The target is the YCII-related domain-containing protein from Kazachstania.

Target sequence: MTEWCVVVMDKPGAERKKYGSLHVTGIKPIIKAGILLSGGQINDESNPPKAVGSHLQIRADTKQDVVEMLQNDPFSRYGVWDIDNAIIYRLDCVYRERLDLTL

Starting minibinder sequence: MKSIEERFEEAKKENTIEAFEEFLDDAIEEFRRLLATNGPLYYRLFVEAIELILLLEEEEEEELLN

All structures and binding outcomes here were computed by a model, and none was measured.

## Mutant 1: Helices 2 and 3 and their loop

Per the model, the binder mutations Phe31→Tyr, Ala36→Gly, Val47→Asn and Ile50→Val together boosted affinity for the target. This mutant became the template, the design on which further mutations were made.

The new side chains kept their old partners on the target: Tyr31 lay against Ala33 and Ile35, Asn47 against Pro74, and Val50 against Thr25, Gly26 and Pro29. Gly36, in the loop, only grazed the surface. Elsewhere, binder Tyr43 reached target Ile35, while binder Glu51 gained contact with target Leu22 and a hydrogen bond to Tyr78. The helices may have settled more snugly, but no single mutation could be credited.

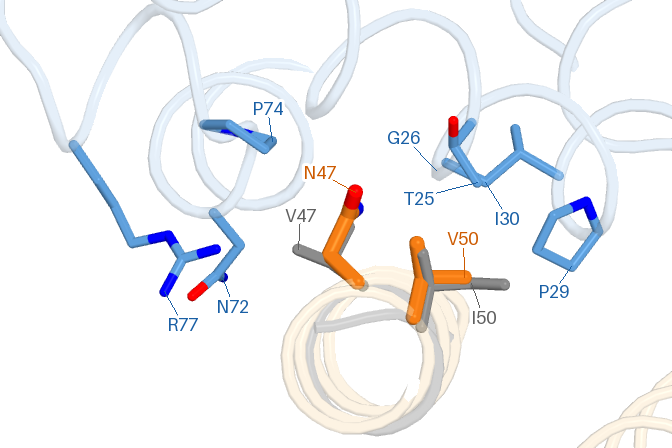
Ile50→Val and Val47→Asn near target Thr25, Gly26, Pro29 and Pro74, with old side chains in gray, new ones in orange and target residues in blue. The close-ups each come from a single predicted structure, whose polar contacts are dashed; the discussion ignores those that don't recur across predictions.

## Mutant 2: Position 32

In the Arg32→Ile mutant, predicted binding was about as strong as in the template, which stayed unchanged. Arg32, on helix 2, had hydrogen-bonded to the backbone of target Lys32 and rested on Ala33. Isoleucine kept only the Ala33 contact, suggesting that the hydrogen bond added little or that nonpolar packing made up for it.

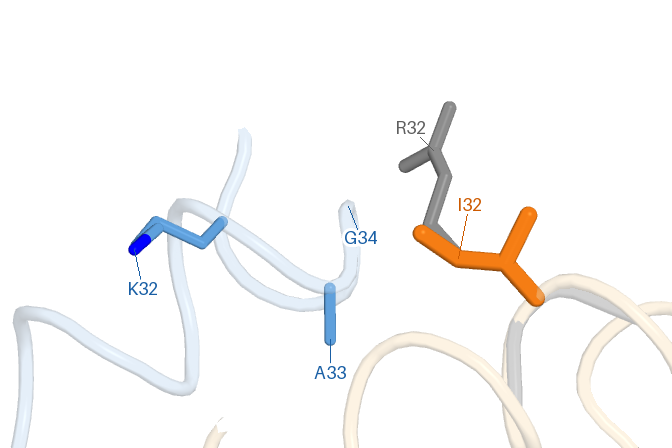
Arg32→Ile beside target Lys32, Ala33 and Gly34.

## Mutant 3: Positions 31, 32, 47 and 51

Introducing Tyr31→Ile, Arg32→Phe, Asn47→Leu and Glu51→Phe sharply lowered the binder's predicted affinity, and the set was dropped. The model could not place this binder reliably, so its new contacts were unknown. The mutations removed the ring over target Ala33 and Ile35 and replaced polar groups with hydrophobic ones, including the glutamate that had paired with target Arg77 and Tyr78. Any of these changes could have contributed.

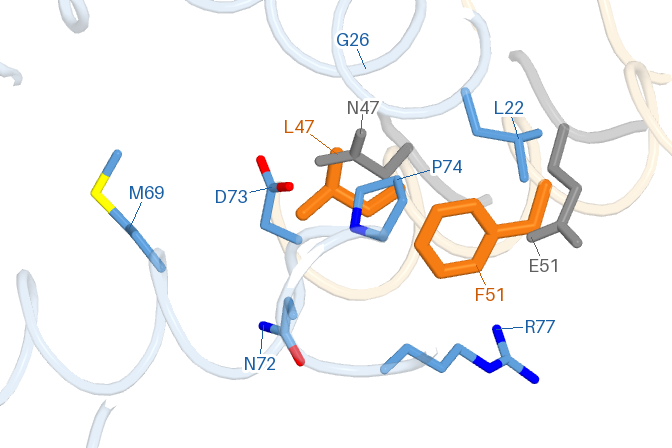
Asn47→Leu and Glu51→Phe, with target Leu22, Pro74 and Arg77.

## Mutant 4: Position 43

Relative to the template, Tyr43→Leu greatly weakened the predicted association and was not kept. Tyr43, on helix 3, had nestled among target Ile30, Ile35, Met69, Asn72 and Asp73, hydrogen-bonding to Asp73. With leucine, no dependable binding position emerged. Leucine is shorter and has neither ring nor hydroxyl, so it probably could not serve a site that combines nonpolar walls with an acidic partner.

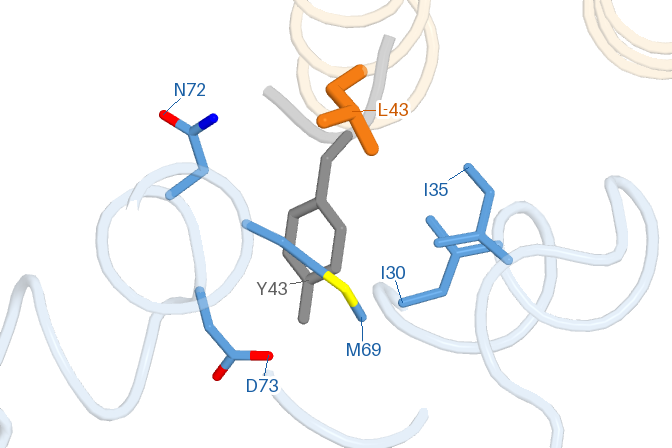
Tyr43→Leu among target Ile30, Ile35, Met69, Asn72 and Asp73.

## Mutant 5: Position 28

According to the model, Ile28→Glu lowered affinity, so isoleucine stayed. On helix 2, it had covered target Pro29, Lys32 and Ala33. Glutamate kept the latter two and formed a salt bridge with Lys32, but let go of Pro29; binder Phe46 meanwhile picked up target Ile35. An exposed charge pair, competing with water, was apparently a poor trade for hydrophobic cover over the proline.

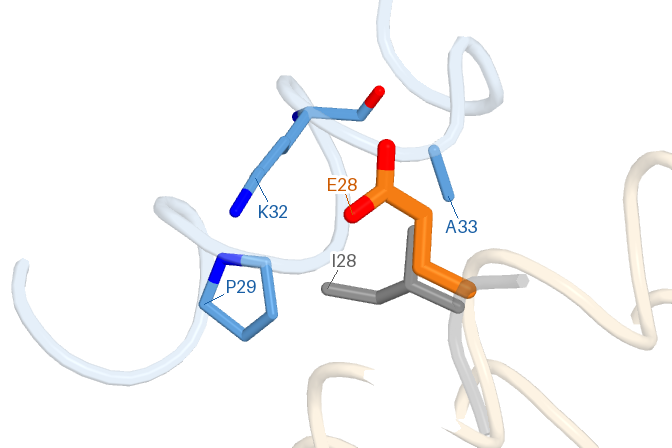
Ile28→Glu next to target Pro29, Lys32 and Ala33.

## Mutant 6: Position 35

With Leu35→Pro, the modelled binding was stronger than in the template, and this mutant took over that role. Leu35, in the loop between helices 2 and 3, had only brushed target Met1, whereas proline sat firmly against it. Proline also restricts the backbone, so it may have helped by holding the loop in a suitable shape.

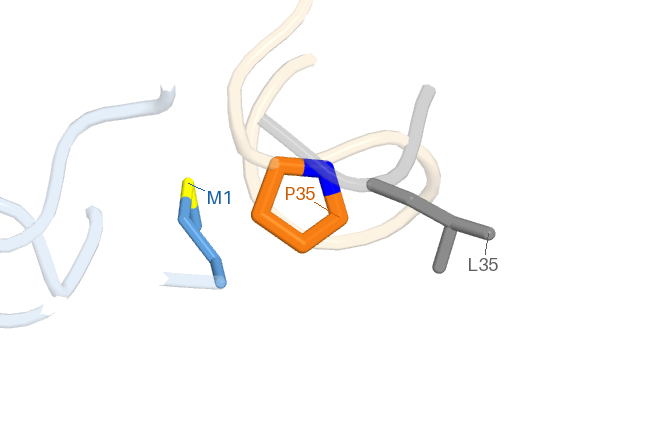
Leu35→Pro beside target Met1.

## Mutant 7: Position 54

Introducing Leu54→Phe left predicted affinity about the same, and the template kept leucine. Leu54, on helix 3, had touched target Thr25, and the larger ring also reached Ser21 and Leu22. However, binder Pro35 lost target Met1 and binder Val50 lost target Pro29, so the gains and losses may have cancelled.

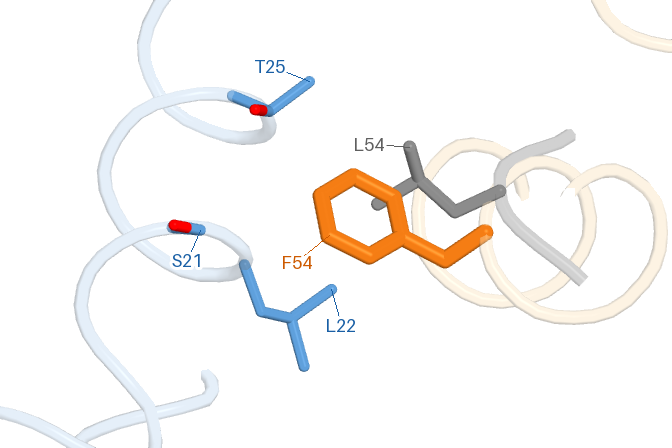
Leu54→Phe near target Ser21, Leu22 and Thr25.

## Mutant 8: Position 31

Compared with the template, Tyr31→Arg weakened the computed association and was set aside. Tyrosine had spanned target Ala33 and Ile35, but arginine held only Ala33. Binder Pro35 and Asn47 also came away from target Met1 and Pro74, respectively. A flexible, charged side chain seemed a poor substitute for a flat ring on this nonpolar patch.

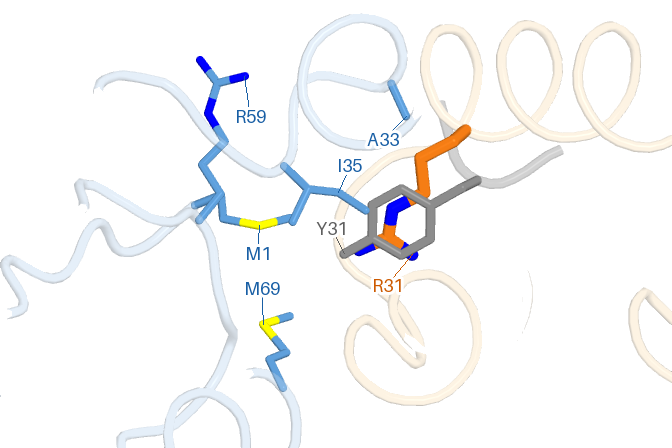
Tyr31→Arg, with target Met1, Ala33, Ile35, Arg59 and Met69.

## Mutant 9: Position 8

Per the model, Phe8→Ile probably did not alter affinity, and it was not carried forward. Neither side chain made lasting contact with the target from this spot on helix 1, which likely explained why exchanging one hydrophobic residue for another mattered so little.

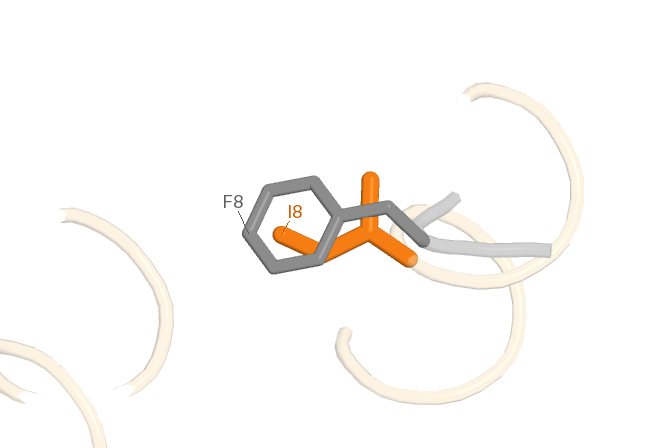
Phe8→Ile, with no target residue close enough to draw.

## Mutant 10: Positions 28, 44, 46 and 50

In the mutant carrying Ile28→Val, Arg44→Leu, Phe46→Trp and Val50→Leu, predicted binding was far weaker than in the template, which was retained.

Val28 and Leu44 kept their predecessors' partners. Trp46 added target Ile35 to Pro29, Ile30 and Ala33, while Leu50 lost target Gly26. Binder Asn47 and the backbone of Pro40 gained hydrogen bonds to target Asn72, and binder Glu48 formed a salt bridge with target Arg77. However, binder Leu24 and Leu54 lifted off target Pro29 and Thr25, respectively. Extra bulk at 46 and 50 may have tilted the binder, though the contacts alone did not account for so large a drop.

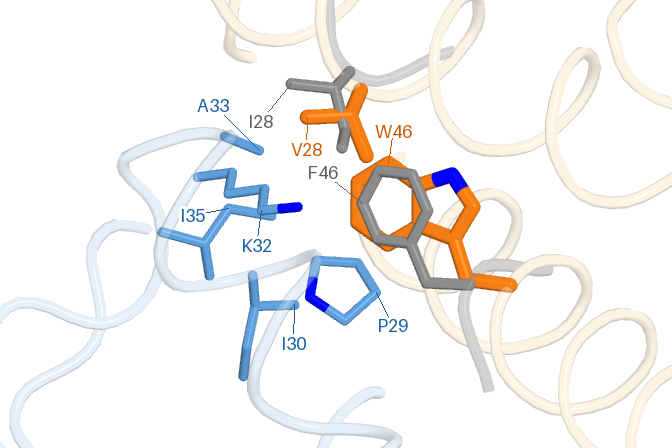
Phe46→Trp and Ile28→Val around target Pro29, Ile30, Lys32, Ala33 and Ile35.

## Mutant 11: Position 64

Putting Leu64→Ala into the binder kept its predicted affinity roughly level, and the template was unchanged. This position, near the end of helix 3, had no stable target contact before or after, so trimming it presumably cost the interface nothing.

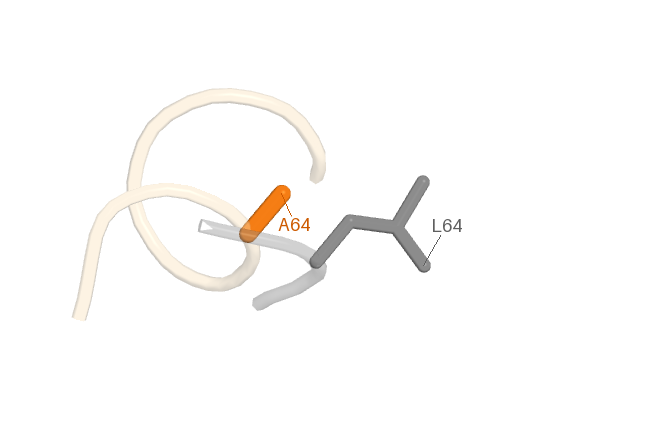
Leu64→Ala, too far from the target for any of its residues to be drawn.

## Mutant 12: Positions 24, 36, 39 and 40

Relative to the template, Leu24→Ile, Gly36→Val, Gly39→Leu and Pro40→Gly weakened the modelled association, and none was adopted.

Ile24 still met target Pro29, and Leu39 gained packing against target Ile35 and Met69, but Val36 lost glycine's faint contacts. Pro40 had sat on target Asp65, Glu68 and Met69, whereas Gly40 merely skimmed that helix. Binder Pro35, Phe46 and Val50 also lost target Met1, Ala33 and Gly26, respectively. Reshaping the loop and the start of helix 3 may have loosened the whole fit.

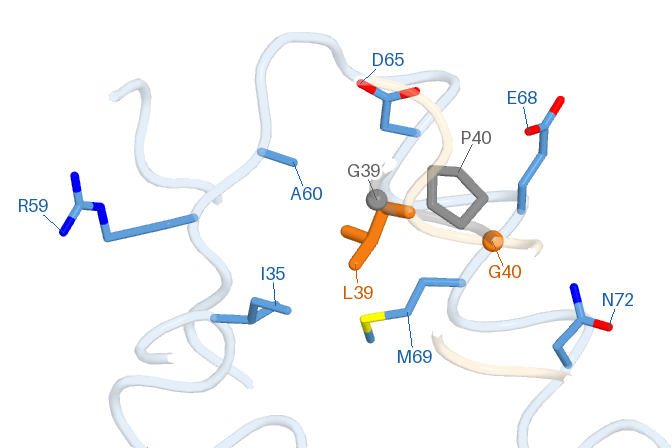
Pro40→Gly and Gly39→Leu near target Ile35, Asp65, Glu68 and Met69.

## Mutant 13: Positions 32, 40, 44 and 54

The model predicted that Arg32→Asn, Pro40→Ile, Arg44→Leu and Leu54→Glu together cut affinity steeply, so the template stood. It found no convincing arrangement for the complex. The set removed the proline that fitted against target Asp65, Glu68 and Met69, took away the arginine beside target Asn72, and put a charge where leucine had met target Thr25. Arg32 had already proved replaceable by isoleucine, but the effects of these mutations could not be separated.

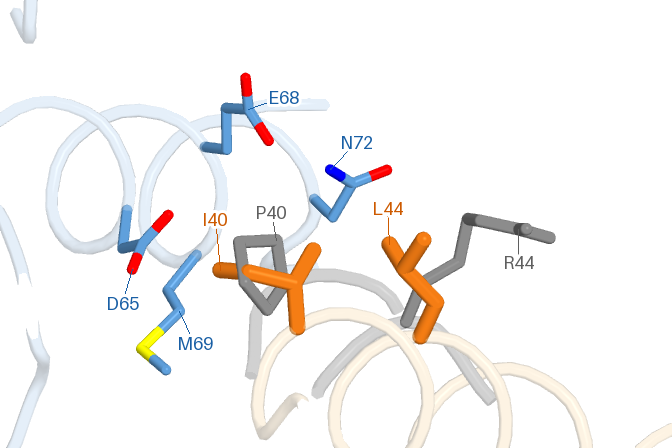
Pro40→Ile and Arg44→Leu, with target Asp65, Glu68, Met69 and Asn72.

## Mutant 14: Positions 31, 32, 46 and 50

With Tyr31→Phe, Arg32→Gln, Phe46→Leu and Val50→Glu, computed binding was weaker than in the template, and the mutant was discarded.

Phe31 preserved the ring's contacts and Gln32 the hydrogen bond to target Lys32, but Gln32 and Leu46 both lost target Ala33. Glu50 laid a charge on valine's largely nonpolar site of target Thr25, Gly26 and Pro29. Binder Asn47 gained hydrogen bonds to target Gly26 and Arg77, while binder Glu51 lost its bond to target Tyr78 and Leu54 left target Thr25. Again, new polar links did not seem to repay poorer packing.

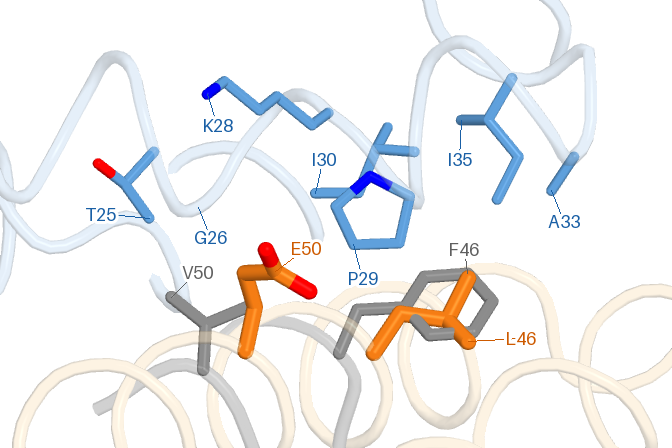
Phe46→Leu and Val50→Glu over target Thr25, Gly26, Pro29, Ile30 and Ala33.

## Mutant 15: Position 52

Introducing Leu52→Arg made little difference to predicted affinity, so leucine remained. Although its neighbor Glu51 was in the interface, position 52 did not steadily engage the target with either side chain, which was probably why a new charge was tolerated.

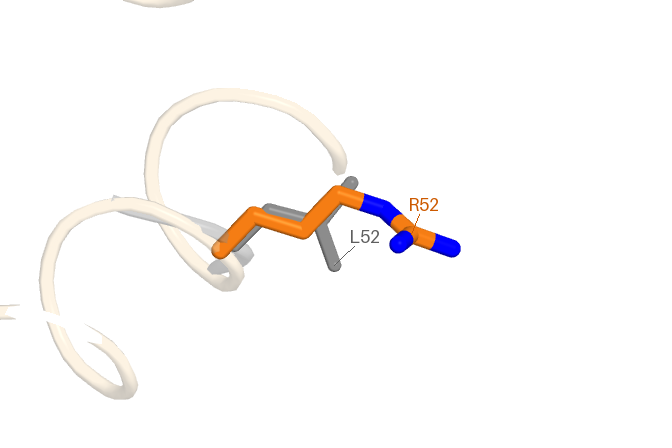
Leu52→Arg, with no target residue near enough to show.

## Mutant 16: Positions 31, 40, 46 and 50

Against the template, Tyr31→Ile, Pro40→Ile, Phe46→Tyr and Val50→Ala greatly weakened the predicted association and were not kept. The binder's placement was too uncertain to read contacts from. The set removed the ring at 31 and the proline at 40, added a hydroxyl to the ring facing target Pro29, Ile30 and Ala33, and shrank the side chain over target Gly26. Several packing sites may have suffered at once.

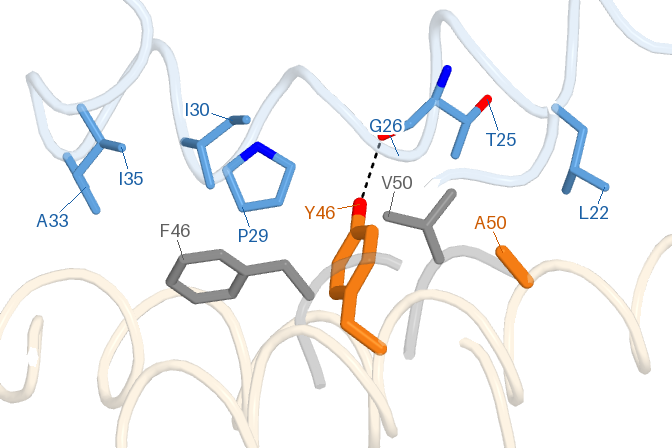
Phe46→Tyr and Val50→Ala, with target Thr25, Gly26, Pro29, Ile30 and Ala33.

## The final design and the target's preferences

The best design was mutant 6, which combined Phe31→Tyr, Leu35→Pro, Ala36→Gly, Val47→Asn and Ile50→Val. It was predicted to bind far better than the starting design, through a confidently modelled interface.

Final sequence: MKSIEERFEEAKKENTIEAFEEFLDDAIEEYRRLPGTNGPLYYRLFNEAVELILLLEEEEEEELLN

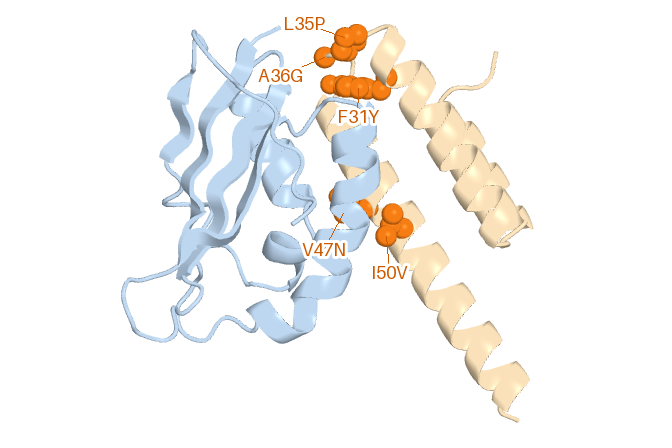
The final complex, with the target in pale blue, the binder in pale orange and side chains that differ from the start as orange spheres.

The predictions favored close packing by binder helices 2 and 3 against the target helix running through Thr25, Pro29 and Ala33 and the surface beside it. Single mutations gave the clearest guidance: tyrosine at binder position 43, filling the site by target Ile30 and Met69 and bonding to Asp73; a hydrophobic residue at 28 over target Pro29; a ring at 31 over target Ala33 and Ile35; and proline at 35 against target Met1.

Combined mutations pointed more tentatively to keeping binder Pro40, Phe46, a compact nonpolar residue at 50, and Glu51 within reach of target Tyr78. Binder positions 32 and 54 each tolerated a hydrophobic substitute, and 8, 52 and 64 lay outside the interface. The predictions argued against shrinking Tyr43, placing charges at 28 or 31, and giving up nonpolar packing for extra salt bridges or hydrogen bonds.